Scientist: The target is a minor tail protein from an unclassified Weaselvirus, possibly just one domain of it, and the binder is a 92-residue minibinder.

Target sequence: MSNLLDELAALAEEAKKVSEAEEGVAWDLERVGGYHSAYADSFSDTILALTLWQVPVASLVAVYSSPENESKIDQFLDESEDYTISYTDGYKAGIQAVLKVLKEKA

Starting binder sequence: SESDEILEDFLEEYLDLAKERQKDSGKDPESAFETFLQIIEARMVAQQIRVIASKYSPDDEEKIEESVEEIAEKADIDADEILSVVKAILEN

Computed backbone of the complex, before any changes:
Amino acid sequence: MSNLLDELAALAEEAKKVSEAEEGVAWDLERVGGYHSAYADSFSDTILALTLWQVPVASLVAVYSSPENESKIDQFLDESEDYTISYTDGYKAGIQAVLKVLKEKA
Amino acid sequence: SESDEILEDFLEEYLDLAKERQKDSGKDPESAFETFLQIIEARMVAQQIRVIASKYSPDDEEKIEESVEEIAEKADIDADEILSVVKAILEN
Repeated sequence: MSNLLDELAALAEEAKKVSEAEEGVAWDLERVGGYHSAYADSFSDTILALTLWQVPVASLVAVYSSPENESKIDQFLDESEDYTISYTDGYKAGIQAVLKVLKEKA
Repeated sequence: SESDEILEDFLEEYLDLAKERQKDSGKDPESAFETFLQIIEARMVAQQIRVIASKYSPDDEEKIEESVEEIAEKADIDADEILSVVKAILEN
């Protein structure tokens, strides 16, 4: 059973609902924002990697577990003028939550 | 929402084209990291499209075109492709 993909999708949808309820104003800004939107995006991006690009779960666990890769992702998001601090924080939190789910289902 | 569906379709199409170019790349953890960074970058483009579509109305053609050209240049994507996605969201 593809419980992993179902669980990731449910968590992404829950975060998206919170974002719509709490972060509507952020979408009127010129920059990408919203902690919960970013959290949802991290789950959705993981689903795309697993499904569309067929990245092995173990490879994503290794990527998300690496302090070096975590620093590169953080630097990539911080270097973009298009992301707010809230978005960056939300995306990083989402990656750690995804990692926990991947480890439980691996 | 209809906007979310349009943007997800754009993202998947964009990533399908990128995957085709990387068909021969290895599947090791470093390849997986590079793949993941490409997904993040593509999501950034999709979110910028959402910002444009929420900021302007269909009547703001010149402002829309200017913003789209800035995204297209930064992301090295055909501006006409981005513009058609913005228009699809606004016409919805």

What does the site look like?

Colleague: It is mostly helical. Target L48, L52 and W53 meet the binder's first helix, while the second helix runs past the target's acidic D41 and D45 and aromatic Y64, F76, Y83 and Y91. All structures and binding outcomes here are computed predictions, not measurements.

Scientist: With the starting design as the running best, is the binder variant R43Q+K74D likely to hurt the interaction?

Colleague: Yes, it is predicted to hurt badly. Binder R43, in helix 2, makes a salt bridge with target D45, while binder K74, in helix 3, has no stable contact. The variant has no reliable bound arrangement. Losing the charge pair is a plausible cause, though this variant cannot separate the mutations.

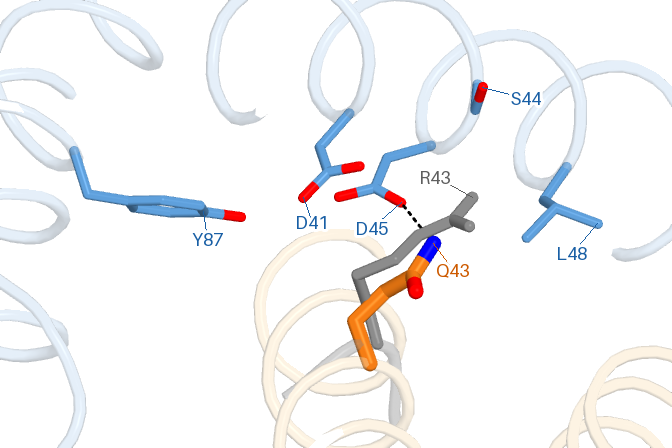
Binder mutation R43Q, with the old side chain in gray, the new one in orange, and target residues including D41 and D45 in blue. In every panel, a dashed line is a polar contact in that particular model; the text follows the consensus of the predictions, so the two can differ.

Scientist: Assume A18I+K55L is introduced. Is binding predicted to drop?

Colleague: No, it is predicted to rise, and this becomes the running best. Binder position 18, in helix 1, touches target W53 before and after. Position 55, in helix 2, moves from target E30 to L29, pairing leucine with leucine. Binder L37 also picks up target F76. Better hydrophobic packing may explain the gain, but neither mutation can take sole credit.

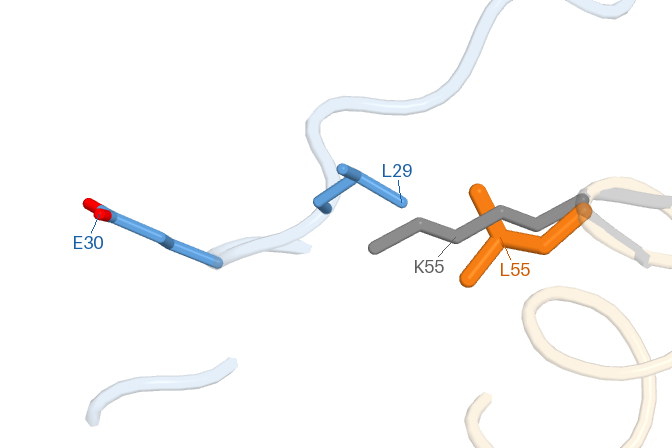
Binder mutation K55L beside target L29 and E30.

Scientist: Does I40L+E41L leave the target bound more firmly than the running best does?

Colleague: No, far less firmly in the prediction. Binder position 40 still rests against target F76 and Y91, and position 41 against F76. Binder L37 loses target F76 and binder F36 loses target D45, but the contacts do not really explain so large a fall.

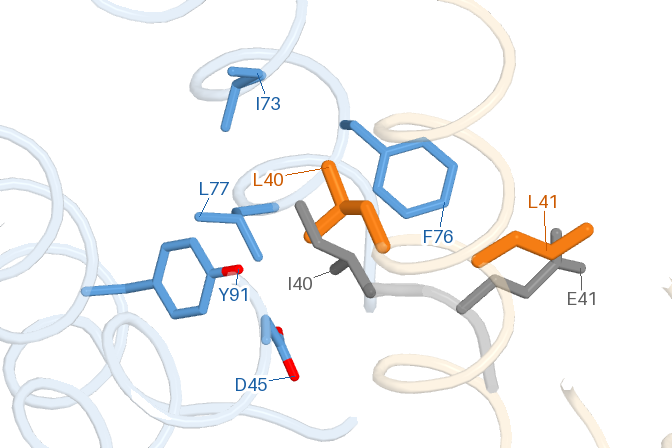
Binder mutations I40L+E41L with target I73, F76 and Y91.

Scientist: What is the expected outcome of F33Y+F36E+Q38R?

Colleague: Probably diminished binding. Binder F33 lies against target V63, N69, K72 and I73, whereas tyrosine keeps only V63. Binder F36 reaches target residues including Y64, I73, Y91 and I95, whereas glutamate retains just Y64, with a hydrogen bond. Binder R38 only grazes target W53, on which Q38 rests. A charge in that largely nonpolar patch may be costly, though the blame could be shared.

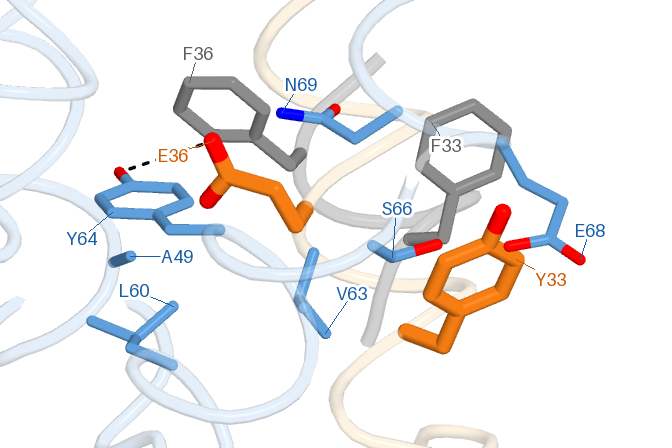
Binder mutations F33Y+F36E with target V63, Y64 and N69.

Scientist: Consider M44F. Does it raise, lower or preserve binding?

Colleague: It lowers predicted binding. Binder M44, in helix 2, contacts target D82 and Y83, and phenylalanine keeps only Y83. A flexible methionine may follow this surface better than a rigid ring.

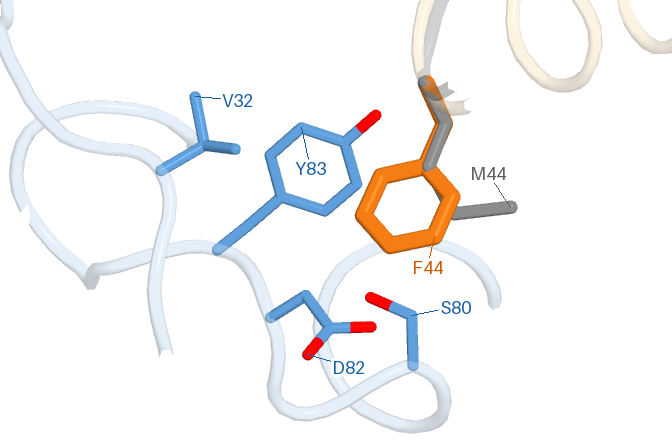
Binder mutation M44F near target D82 and Y83.

Scientist: Is Q38E+S54E+S67A likely to hurt the interaction?

Colleague: Yes, it is expected to. Binder position 38 nearly lets go of target W53, position 54 loses its faint touch on target W27, and position 67, in helix 3, has no lasting contact either way. The hydrogen bond from binder Q47 to target D41 also goes. Extra negative charge may suit this acidic target poorly.

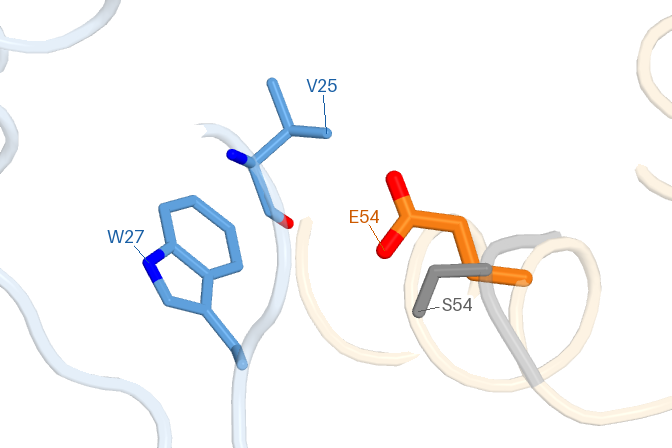
Binder mutation S54E with target V25 and W27.

Scientist: Suppose L11Q+A32V+K74V is introduced. Does predicted binding drop?

Colleague: Yes, steeply. Binder L11 leans on target L48, but glutamine does not, and binder E12 and L15 lose L48 too. Binder position 32 shifts from target S59 to V55, while position 74 stays out of contact. A likely contributor is that helix 1 no longer covers the target's nonpolar L48.

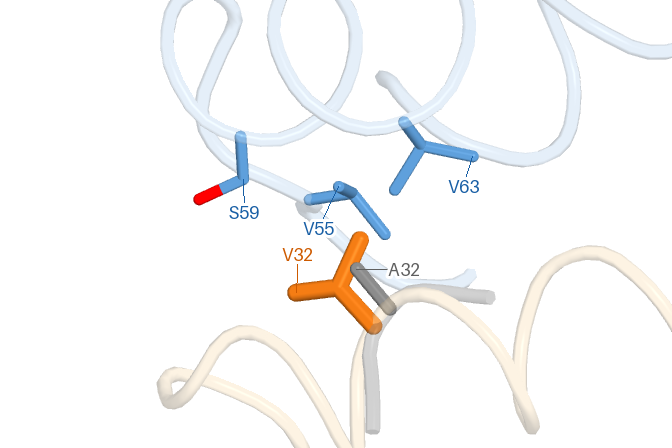
Binder mutation A32V with target V55, S59 and V63.

Scientist: I'm curious whether T35V holds the target more firmly than the running best does.

Colleague: Yes, more firmly as modelled, so it is carried forward. Binder position 35, in helix 2, sits against target W53 and V55 in both forms. Valine replaces threonine's hydroxyl with a methyl group, which probably suits those nonpolar neighbours. Nearby contacts shift too, with binder I39 gaining target W53 as binder I18 loses it.

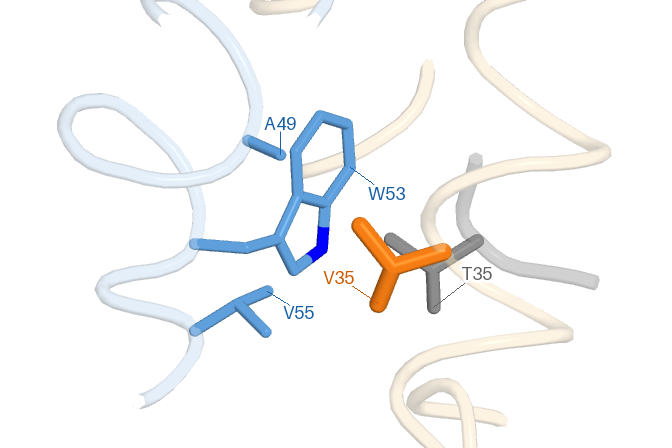
Binder mutation T35V with target A49, W53 and V55.

Scientist: What outcome is expected for I39V+R43F?

Colleague: Much weaker predicted binding, with no dependable placement on the target. In the running best, binder I39 nestles among target D45, L48, A49 and W53, and binder R43 forms salt bridges with target D41 and D45. Valine is shorter and phenylalanine is uncharged, so both packing and charge pairing may suffer.

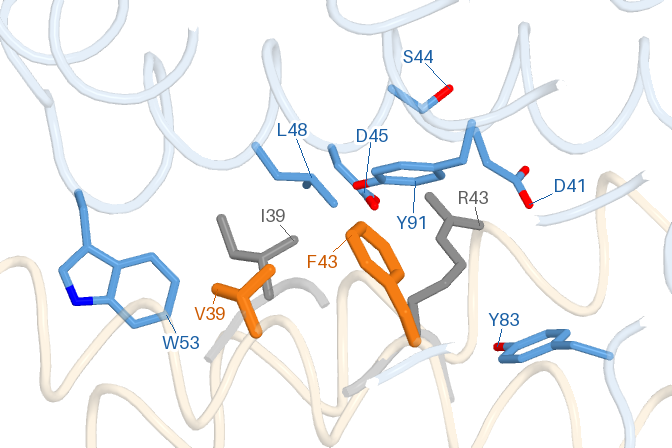
Binder mutations I39V+R43F laid onto the earlier design's pose, with target D41, D45, L48 and W53.

Scientist: Take E12Q. Does it raise, lower or preserve binding?

Colleague: It roughly preserves computed binding, and the running best stays as it is. Binder E12, in helix 1, touches target L48, while glutamine touches L52. These similarly sized side chains both meet a leucine, so the charge seems to matter little.

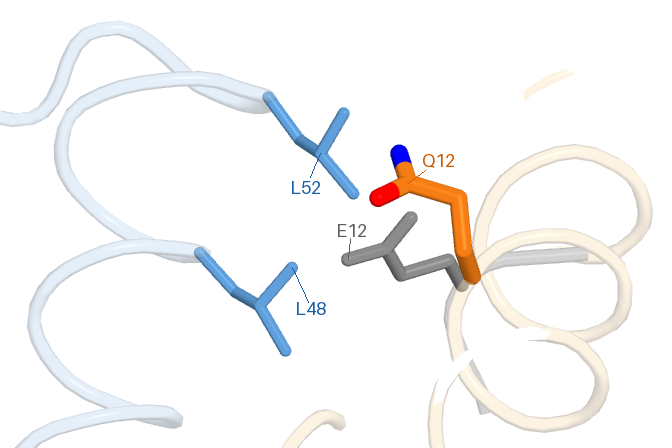
Binder mutation E12Q with target L48 and L52.

Scientist: Would Q47H+Q48F be likely to harm the interaction?

Colleague: Yes, the prediction is weaker binding. Binder position 47 trades target Y83 for V32 and Y87, hydrogen bonding to the V32 backbone. Binder F48 settles against target D82, which Q48 only brushes, while binder V35 loses target V55. The new contacts bring no net benefit, and the reason is unclear.

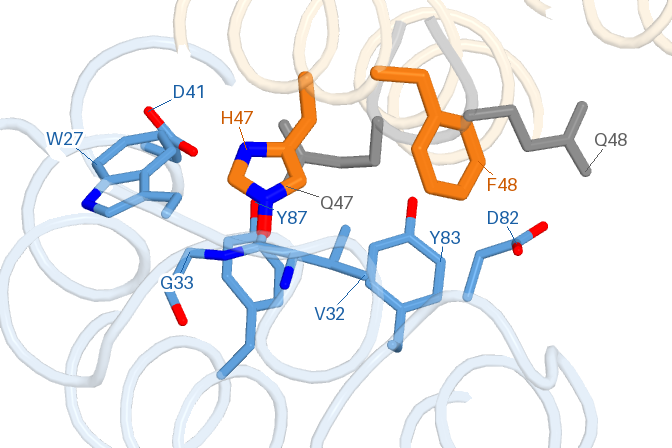
Binder mutations Q47H+Q48F with target V32, D82, Y83 and Y87.

Scientist: Assume I39R+M44Y is made. Is binding predicted to fall?

Colleague: Yes, sharply, and no trustworthy complex emerges. Binder I39 occupies a mostly nonpolar spot by target L48, A49 and W53, where a long, charged arginine may fit badly. Binder M44 lies against target F76 and Y83, and tyrosine there could share the difficulty seen with phenylalanine.

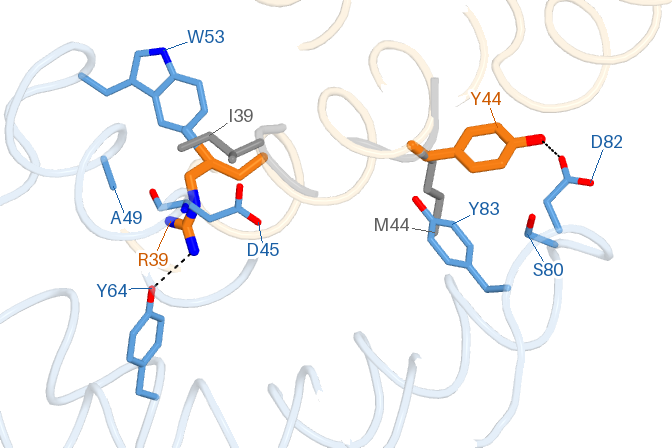
Binder mutations I39R+M44Y with target D45, A49, W53 and Y83.

Scientist: Is the target held more firmly with L15R+V51A than with the running best?

Colleague: No, much less firmly, by prediction. Binder L15 contacts target L48, L52 and W53, and arginine loses W53 while bringing charge up to the leucines. Binder V51 touches target V32, whereas alanine finds no steady partner. Both mutations give up hydrophobic contact, so either could be responsible.

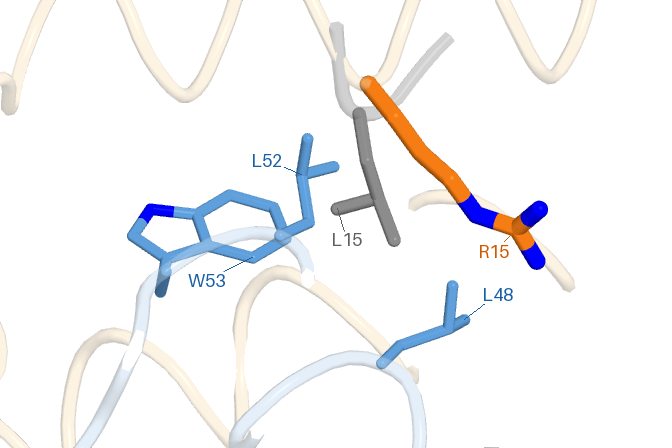
Binder mutation L15R with target L48, L52 and W53.

Scientist: What is the expected result of L37S+E41D+E70K?

Colleague: Improved binding is expected, making this the running best. Binder L37 and E41 both lie against target F76. Their replacements turn to target K72, binder S37 with a hydrogen bond and binder D41 with a salt bridge. Binder position 70, in helix 3, makes no stable contact. Elsewhere, binder S3 and L7 gain target W27, and binder D4 pairs with target R31. Giving the target's lysine polar partners plausibly helps, though no mutation is isolated.

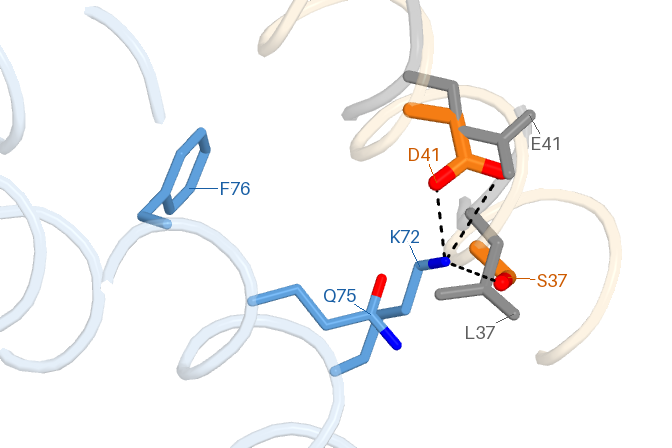
Binder mutations L37S+E41D with target K72, Q75 and F76.

Scientist: Consider R43L. Is binding raised, lowered or preserved?

Colleague: Predicted binding is greatly lowered, and the binder finds no convincing position. Binder R43 touches target F76 and forms salt bridges with target D41 and D45. Leucine cannot pair with those acids, and this lone mutation points directly to the arginine's importance.

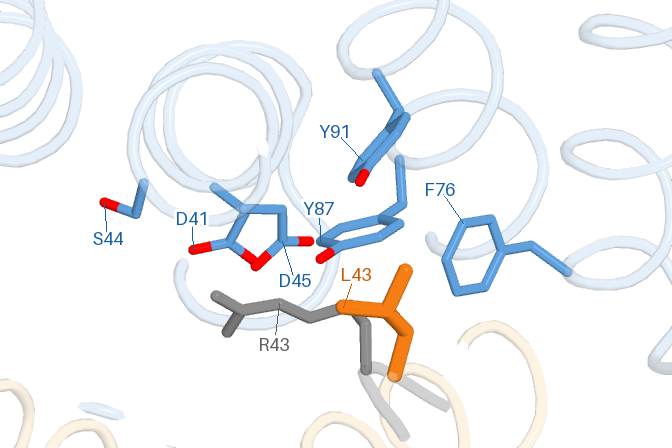
Binder mutation R43L laid onto the earlier design's pose, with target D41, D45 and F76.

Scientist: Is R43N likely to hurt the interaction?

Colleague: Yes, severely, according to the prediction. Binder N43 hydrogen bonds to target D45, but the arginine's salt bridges are gone, as is the one between binder D4 and target R31. Polarity alone seems insufficient. A need for positive charge and reach would fit the glutamine, phenylalanine and leucine variants as well.

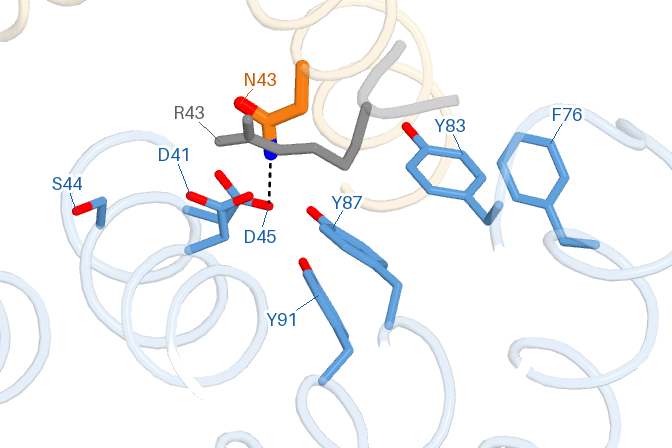
Binder mutation R43N with target D41, S44 and D45.

Scientist: Suppose F36L is introduced. Is binding predicted to drop?

Colleague: Yes, it is predicted to drop. Binder F36 spans target V63, Y64, N69, K72 and I73, while leucine touches only L60 and Y64. Binder helix 1 also loses target W27 and R31. The broad ring probably fills this patch better than a smaller side chain, consistent with the earlier glutamate variant.

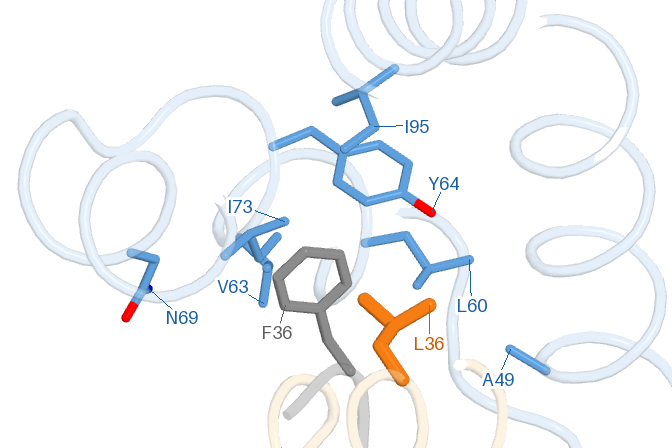
Binder mutation F36L with target L60, V63, Y64 and I73.

Scientist: Which design is best overall?

Colleague: The one carrying A18I+T35V+L37S+E41D+K55L+E70K. It is predicted to bind far better than the start, and its interface is modelled with confidence.

Final binder sequence: SESDEILEDFLEEYLDLIKERQKDSGKDPESAFEVFSQIIDARMVAQQIRVIASLYSPDDEEKIEESVEKIAEKADIDADEILSVVKAILEN

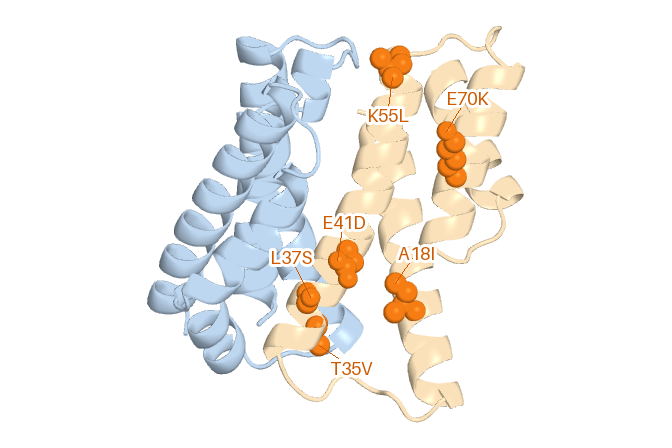
The whole final complex, with the target in pale blue, the binder in pale orange, and side chains that differ from the start as orange spheres.

Scientist: So what does this target want from a binder?

Colleague: The predictions favor a well-placed positive charge flanked by nonpolar packing. The clearest evidence comes from single mutations in binder helix 2. They favor arginine at 43 for target D41 and D45, phenylalanine at 36 for the patch around target Y64 and I73, valine over threonine at 35 beside target W53 and V55, and methionine over phenylalanine at 44.

Combined mutations support the rest less directly. The predictions favor keeping binder L11, L15 and I39 on the surface formed by target L48, L52 and W53, binder I40 by target F76 and Y91, and binder V51 and L55 near target L29. They also favor small polar or acidic side chains at binder 37 and 41, facing target K72.

They disfavor neutralizing binder R43, shrinking binder F36, and putting charged or polar groups at binder 11, 15 or 39. Added hydrophobicity is no general remedy, since predicted binding appears to depend on each side chain matching the shape and charge of its own part of the target.